Researcher: The target is a putative Se/S carrier protein-like domain-containing protein from the Cyanobacteriota/Melainabacteria group.

Target sequence: MGESVLHKDNNTVQMRTILTFPTLHQVLAAEKALRNNEPTKTAARPTPTPPGLGSAICGMSLELLEKENLPKVLECLAKSSLNPAGVHEV

Starting nanobody, numbered sequentially along the chain: QVQLVESGGGLVQAGGTLKLSCAASGSSISNYTMAWYRQAPGKQRELVASIFNDGSTYYADSVKGRFTISKDNAENTLYLRMNSLKPEDTAVYYCKATPVGTPGGPLYWGQGTQVTVSS

A model of the two together, with the target as the first chain:
């Protein structure tokens, strides 16, 4: 007989980490900077910007594949002066 | 050019609260990503929290839920409210300003303020 087993560590929603930018040029420059930096080489992908994250931003954003990479992604972008306009969990 | 001056550090018991301030002059902080970093003795400087141009925030896992970053654009000041302080939070705390969307633009650091948390 089947077994619906509830696991207590399953009480949070999986969140997406989205970095928004004012322009497509900045999205592409940021993506390239991350690819050229070994610790962040595979950390992010371009993605359509989820709704509700602002009106003065590009319709394309970067999404982290793993949220644990956010500190090193932000450090890389800061060193290149390519900071996002915002960082959102959605 | 931006000048950043931190204040509000000091000695506090574990479980205590401190509020750090970073007063900026020379330019409006609204044009920058603002951040707090910290450096404990013998360790590399680490990112603690950031507040981005659109008001969104980031916190390191070690401080999430205990620390709150905020800014007041009218007062040109960045804040870090630190609750439930632990001895592991002992460090020099630095304010940083980084331009948004200006590749190669200058980075500005404050001189730092010491936070010491006793057990």
């Amino acid at each position: 007989m089947g077994e619906s087993v509830l696991h207590k560590d399953n009480n949070t929603v999986q969140m997406r980490t989205i970095l928004t930018f004012p322009t497509l040029h900045q999205v592409l420059a940021a993506e390239k900077a991350l690819r050229n930096n070994e610790p962040t080489k595979t950390a992010a992908r371009p993605t359509p910007t989820p709704p509700g994250l602002g009106s003065a931003i590009c319709g394309m954003s970067l999404e982290l594949l793993e949220k644990e990479n956010l500190p090193k992604v932000l450090e890389c972008l800061a060193k290149s002066s390519l900071n996002p306009a915002g960082v959102h969990e959605v | 050019q931006v000048q950043l001056v931190e204040s509000g550090g000091g000695l506090v018991q574990a479980g205590g609260t401190l509020k750090l301030s970073c007063a900026a002059s020379g330019s409006s902080i609204s044009n920058y990503t603002m951040a707090w970093y910290r450096q404990a003795p013998g360790k590399q400087r680490e990112l603690v929290a950031s507040i981005f141009n659109d008001g969104s925030t980031y916190y390191a896992d070690s401080v999430k839920g205990r620390f709150t970053i905020s800014k007041d654009n009218a007062e040109n000041t960045l804040y870090l409210r630190m609750n439930s302080l632990k001895p592991e939070d002992t460090a020099v705390y630095y304010c940083k300003a980084t331009p948004v969307g200006t590749p190669g633009g200058p980075l500005y650091w404050g001189q730092g303020t010491q936070v010491t948390v006793s057990s």

Modeller: Nothing here has been measured; all structures and effects on binding are computed predictions.

Researcher: The first trial makes G101Y and L107A in the binder's CDR3. Gly101 hydrogen-bonds through its backbone to target Gln26, while Leu107 grazes target Ala78 and Ser81. Would the complex be more or less stable?

Modeller: More stable, by prediction, so both mutations enter the working design. Tyr101 rests against target Pro22, and Ala107 has no lasting contact. An aromatic ring against proline plausibly adds nonpolar packing, though either mutation could be responsible.

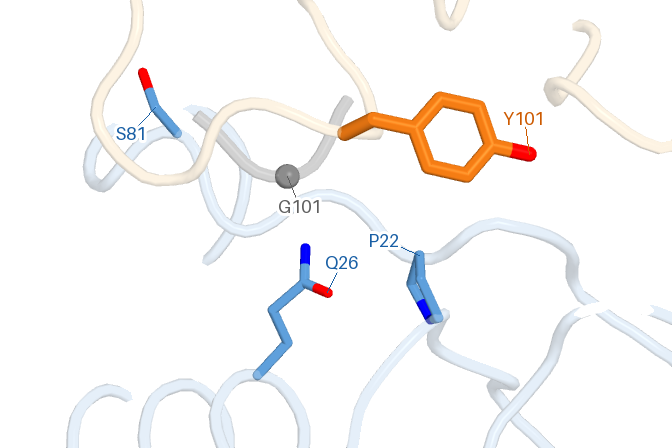
G101Y with target Pro22, Gln26 and Ser81; close-ups show the old side chain in gray, the new in orange and target residues in blue. In every panel, a dashed line is a polar contact in that particular model; a bond that most other predictions lack is treated as absent in the text.

Researcher: Would F52I with T98S be a step backward? Phe52, in CDR2, lies against target Leu74, Pro84, Gly86 and Val87, and Thr98, in CDR3, against target Asn83.

Modeller: Yes, predicted binding worsens sharply, and the binder cannot be placed reliably. Isoleucine may cover that patch less well than a flat ring, and serine lacks threonine's methyl group.

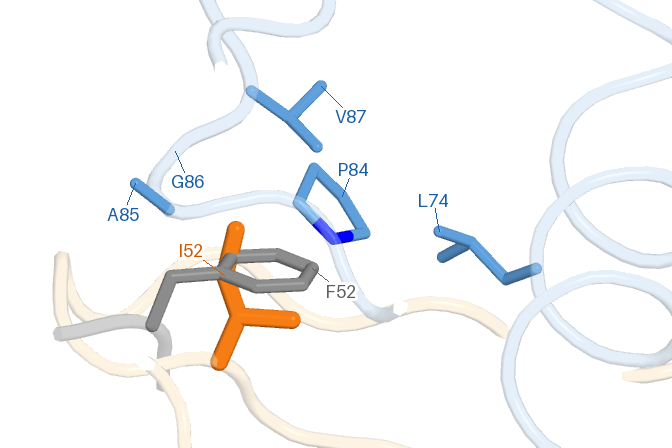
F52I beside target Leu74, Pro84, Gly86 and Val87.

Researcher: Does binding survive F52R and V100I intact? Phe52 covers that same patch, while CDR3's Val100 touches target Ala85 and makes a backbone hydrogen bond to target Gln26.

Modeller: No, it is predicted to weaken greatly, with no dependable arrangement of the complex. Arginine's charge probably suits the nonpolar patch poorly, although the larger Ile100 could contribute.

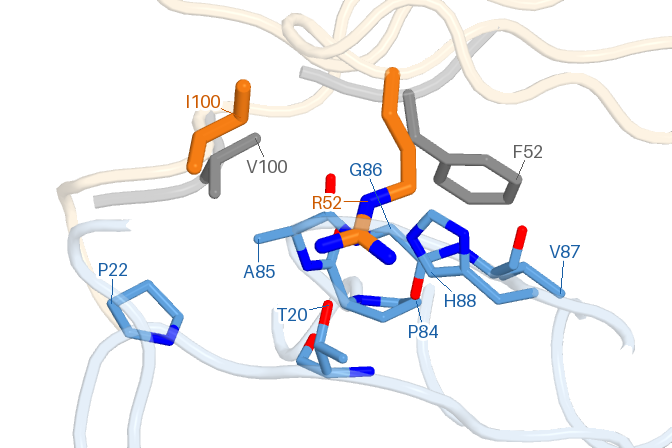
F52R and V100I, laid onto the earlier pose, near target Pro22, Pro84, Ala85 and Val87.

Researcher: What is the net effect of T33V and Y101G? Thr33, in CDR1, sits against target Asn83, and Tyr101 against target Pro22.

Modeller: A net loss in predicted binding, so the working design stands. Val33 still meets target Asn83, but Gly101 only brushes target Gln26. Losing the ring against the proline is a likely cost, though removing Thr33's hydroxyl may matter too.

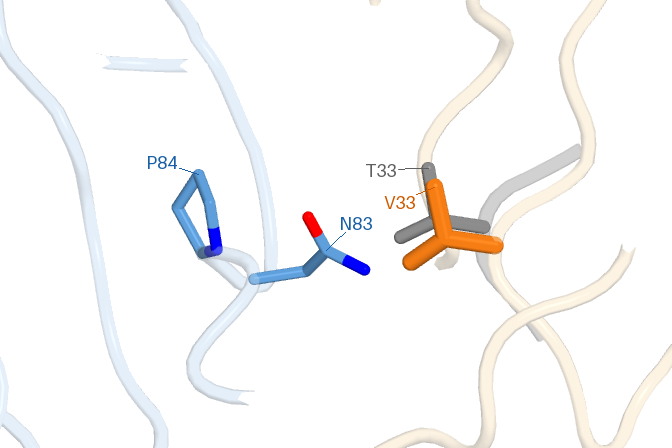
T33V beside target Asn83 and Pro84.

Researcher: True or false: Y58D with G104P makes a weaker binder. CDR2's Tyr58 leans on the target helix at Leu70, Pro71 and Leu74, and CDR3's Gly104 shares a backbone hydrogen bond with target Ser81.

Modeller: True, far weaker in the prediction, which gives no trustworthy placement. Aspartate would bring charge to a hydrophobic surface, while proline restricts the loop and has no backbone NH to donate. Either could be damaging.

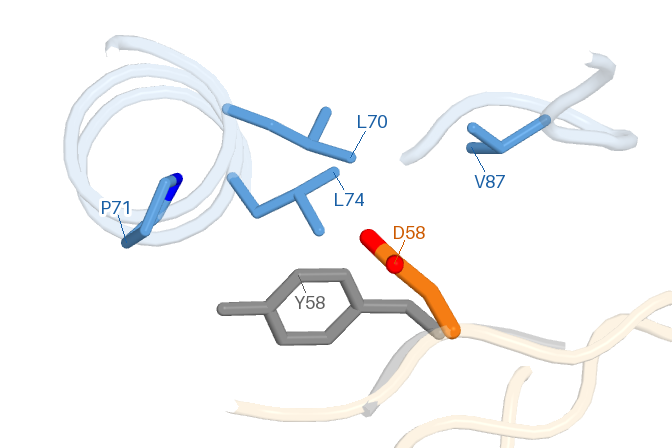
Y58D, laid onto the earlier pose, near target Leu70, Pro71 and Leu74.

Researcher: If F52Y and T98I went in, would the complex be more or less stable? Phe52 contacts target Leu74, Pro84, Gly86 and Val87, and Thr98 contacts target Asn83.

Modeller: Much less stable, as modelled. Tyr52 keeps those partners except Leu74, and Ile98 still touches target Asn83. Such similar contacts do not explain the drop, and this trial cannot separate the mutations.

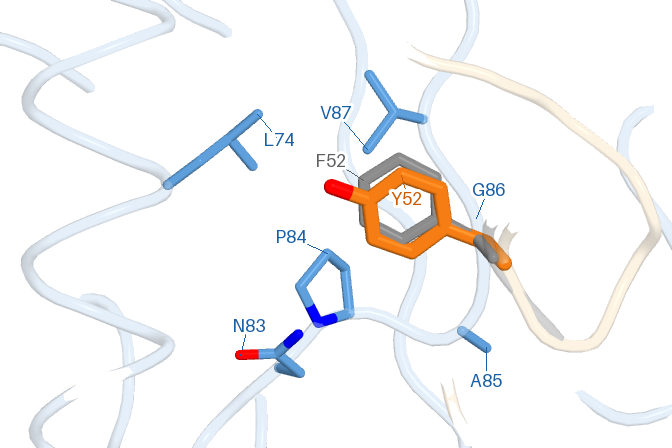
F52Y with target Leu74, Pro84, Gly86 and Val87.

Researcher: Would F52S and D54S set the binder back? Besides Phe52's packing, this involves CDR2's Asp54, which pairs backbone to backbone with target Ala85 and hydrogen-bonds to target His88.

Modeller: Yes, predicted binding is far worse, and the binder sits differently. Ser52 only skims target Asn83 and Pro84. Ser54 bonds to the backbone of target Ala85, but the link to target His88 is gone. Two small side chains probably cannot hold CDR2 in its former place.

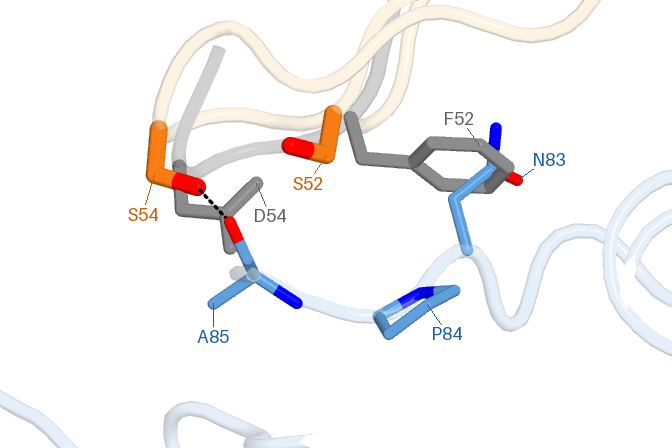
F52S and D54S, with the old binder laid onto the new pose, near target Asn83, Pro84 and Ala85.

Researcher: Does binding come through Y101L and P103L intact? In CDR3, Tyr101 rests on target Pro22 and Pro103 on target Gln26.

Modeller: No, it is expected to weaken greatly. Leu101 just grazes target Gln26, and Leu103 finds no steady partner. The ring's shape and proline's stiffness may each supply something that a flexible hydrophobic side chain lacks.

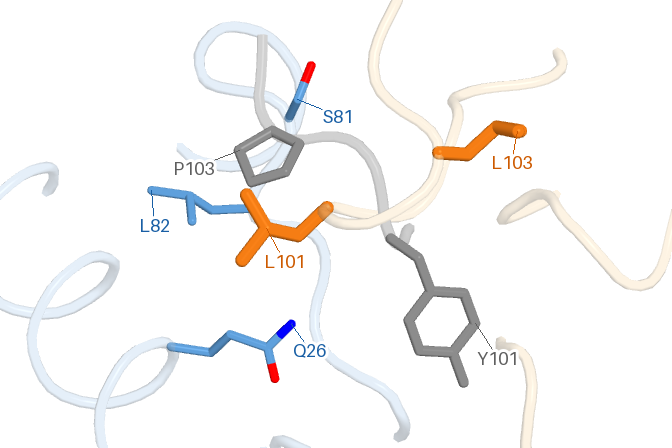
Y101L and P103L, with the old binder laid onto the new pose, near target Gln26, Ser81 and Leu82.

Researcher: What is the net effect of F52Y with T102I? Phe52 covers target Leu74, Pro84, Gly86 and Val87, whereas CDR3's Thr102 hardly reaches target Ser81.

Modeller: A net gain in predicted binding, and both join the working design. Tyr52 contacts target Pro84, Gly86 and Val87, while Ile102 remains marginal. Binder Ser56 now packs against target Val87, and binder Thr98 loses its packing with target Asn83. These shifts give no clear cause, but tyrosine is evidently acceptable at 52, which points to T98I as the problem in the earlier pairing.

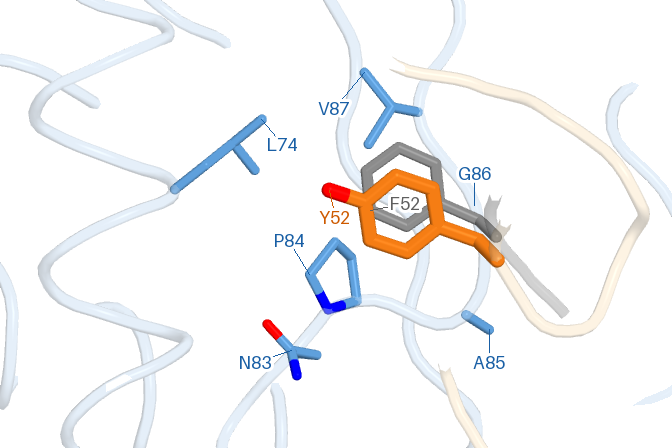
F52Y beside target Leu74, Pro84, Gly86 and Val87.

Researcher: True or false: T33L with T98N weakens the binder. Thr33 sits against target Asn83, and Thr98 now lightly touches target Ser81 and Asn83.

Modeller: True, it is predicted to become much weaker, with no reliable pose. Both threonines face the same target loop, where longer side chains may not fit.

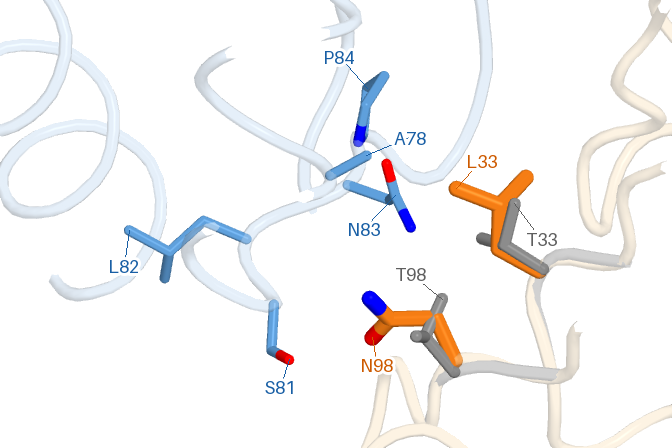
T98N and T33L, laid onto the earlier pose, near target Ser81, Leu82 and Asn83.

Researcher: Would T33Y and D54G leave the complex more or less stable? Thr33 meets target Asn83, and Asp54 bonds to target Ala85 and His88.

Modeller: Far less stable, by prediction, and the binder's position becomes uncertain. Tyrosine could crowd the target loop, while glycine removes the carboxylate and may loosen CDR2's backbone.

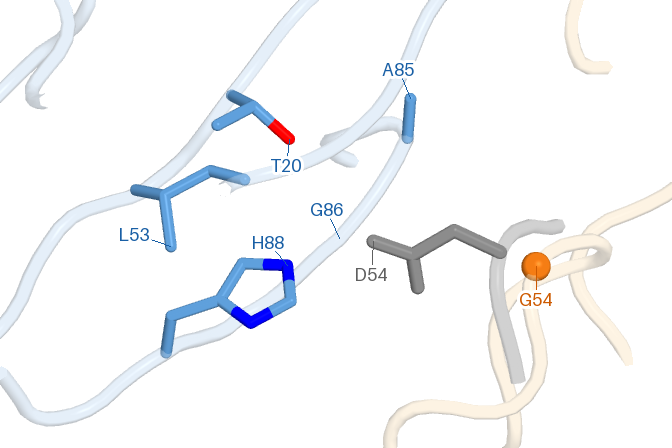
D54G, laid onto the earlier pose, near target Ala85, Gly86 and His88.

Researcher: Would Y52K with Y58H be a step backward? Tyr52 lies on target Pro84, Gly86 and Val87, and Tyr58 on target Leu70 and Leu74.

Modeller: Yes, a large one in the prediction, with no convincing complex. Charged lysine and the smaller, more polar histidine probably cover these nonpolar surfaces poorly.

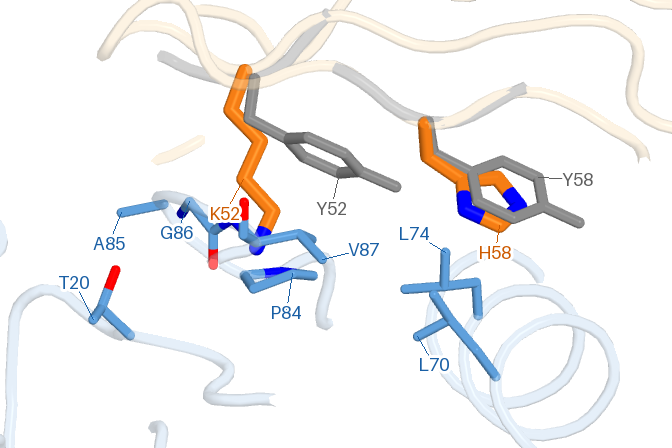
Y52K and Y58H, laid onto the earlier pose, near target Leu70, Leu74, Pro84 and Val87.

Researcher: Does binding survive Y58Q and T98I? Tyr58 contacts target Leu70 and Leu74, and Thr98 brushes target Ser81 and Asn83.

Modeller: No, predicted binding falls steeply, and no placement is dependable. Glutamine offers the leucines no broad hydrophobic face, but T98I is already suspect, so the blame stays uncertain.

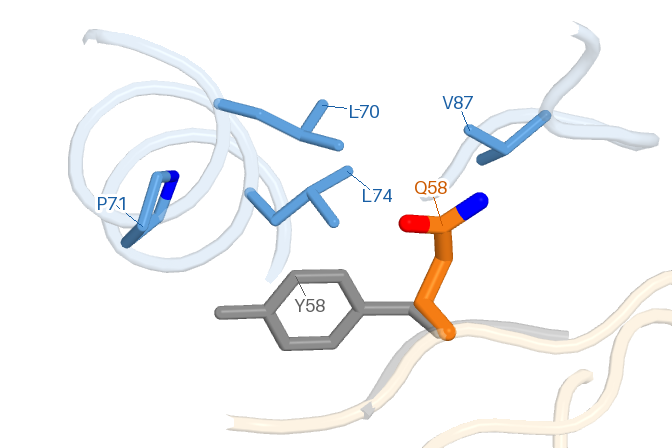
Y58Q, laid onto the earlier pose, near target Leu70, Pro71 and Leu74.

Researcher: What is the net effect of N53V and P99D? CDR2's Asn53 makes a backbone-to-backbone hydrogen bond with target Ala85, while CDR3's Pro99 has no lasting target contact.

Modeller: A predicted net gain, so the working design takes both. Val53 keeps the bond and adds packing against target Ala85. Valine favors an extended backbone and may suit this strand edge. Asp99 makes no steady contact either, but could help indirectly through the loop's shape.

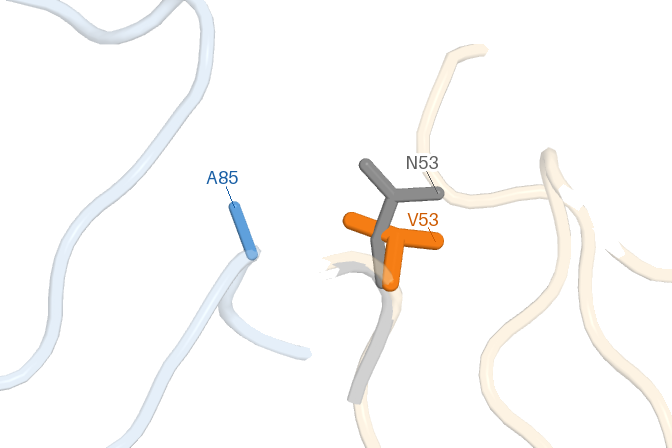
N53V beside target Ala85.

Researcher: True or false: Y52I with D54Y makes a weaker binder. Tyr52 covers target Pro84, Gly86 and Val87, and Asp54 bonds to target Ala85 and His88.

Modeller: True, much weaker as computed, with no credible pose. Losing the ring at 52 and exchanging a short carboxylate for a bulky ring at 54 could each disturb the fit along the target strand.

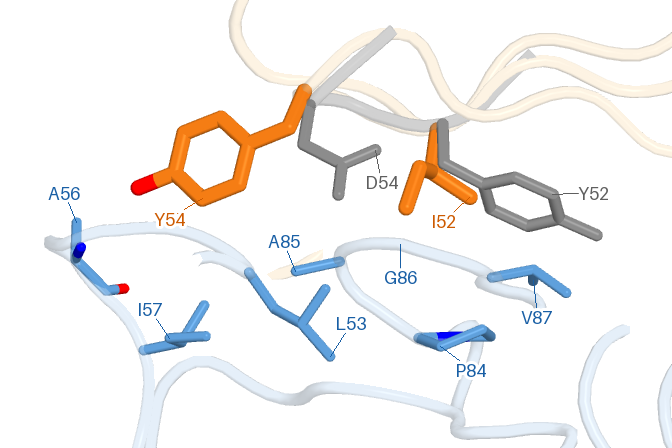
D54Y and Y52I, laid onto the earlier pose, near target Leu53, Pro84, Ala85 and Val87.

Researcher: With V53L and T98I, would the complex be more or less stable? Val53 both bonds to and packs against target Ala85, and Thr98 now rests on target Ser81.

Modeller: It is predicted to be far less stable. Leu53 and Ile98 keep those same contacts, so these offer no explanation. Every variant carrying T98I has fared badly, suggesting that its bulk or missing hydroxyl is costly, though Leu53 is not cleared.

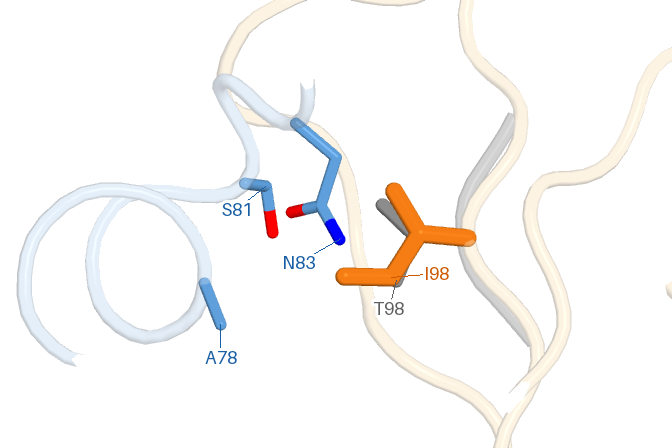
T98I near target Ala78, Ser81 and Asn83.

Researcher: Would D54G and Y58E be a step backward? Asp54 bonds to target Ala85 and His88, and Tyr58 leans on target Leu70, Pro71 and Leu74.

Modeller: Yes, predicted binding worsens greatly, and the binder cannot be positioned with confidence. The pair likely costs both the link to the histidine and the hydrophobic cover over the helix.

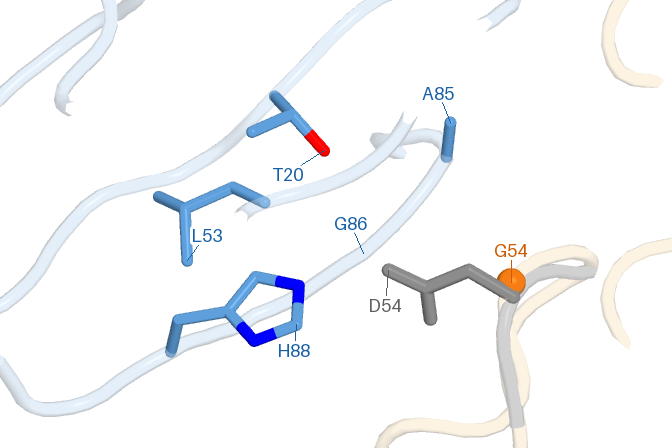
D54G, laid onto the earlier pose, near target Ala85, Gly86 and His88.

Researcher: Which design is best overall?

Modeller: The one carrying F52Y, N53V, P99D, G101Y, T102I and L107A. It is predicted to bind far better than the start, with a confidently modelled interface.

Final sequence: QVQLVESGGGLVQAGGTLKLSCAASGSSISNYTMAWYRQAPGKQRELVASIYVDGSTYYADSVKGRFTISKDNAENTLYLRMNSLKPEDTAVYYCKATDVYIPGGPAYWGQGTQVTVSS

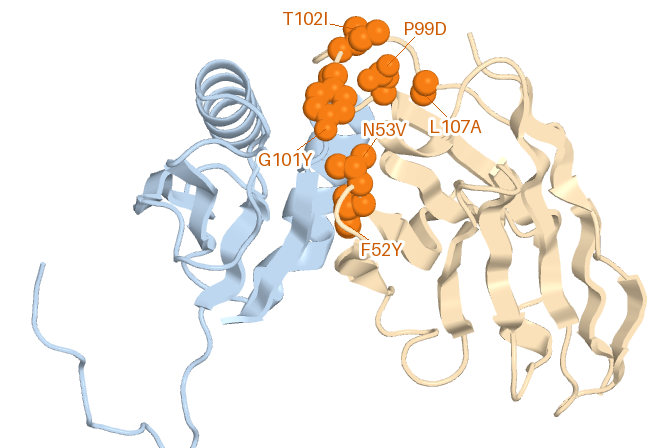
The whole final complex, with the target pale blue, the binder pale orange and side chains that differ from the start as orange spheres.

Researcher: What does this target want from a binder?

Modeller: The predictions favor a CDR2 that follows the target strand from Ala85 to His88. That means phenylalanine or tyrosine at binder position 52, valine at 53 against target Ala85, aspartate at 54 for target His88, and serine at 56 bonding to target Val87's backbone. Binder Tyr58 covers the helix at target Leu70, Pro71 and Leu74.

They also favor small threonines at binder positions 33 and 98, beside target Asn83 and Ser81. In CDR3, Val100 and Tyr101 meet target Pro22, Pro103 rests on target Gln26, and glycines at 104 and 105 bond through their backbones to target Ser81. Binder Lys96 adds a hydrogen bond to target Ala78's backbone.

Because mutations came in pairs, these preferences are inferences. The predictions argue against charged, small or aliphatic replacements at 52, polar or charged substitutes for Tyr58, removing Asp54, losing the ring at 101, introducing proline at 104, and replacing either threonine, especially with something bulkier.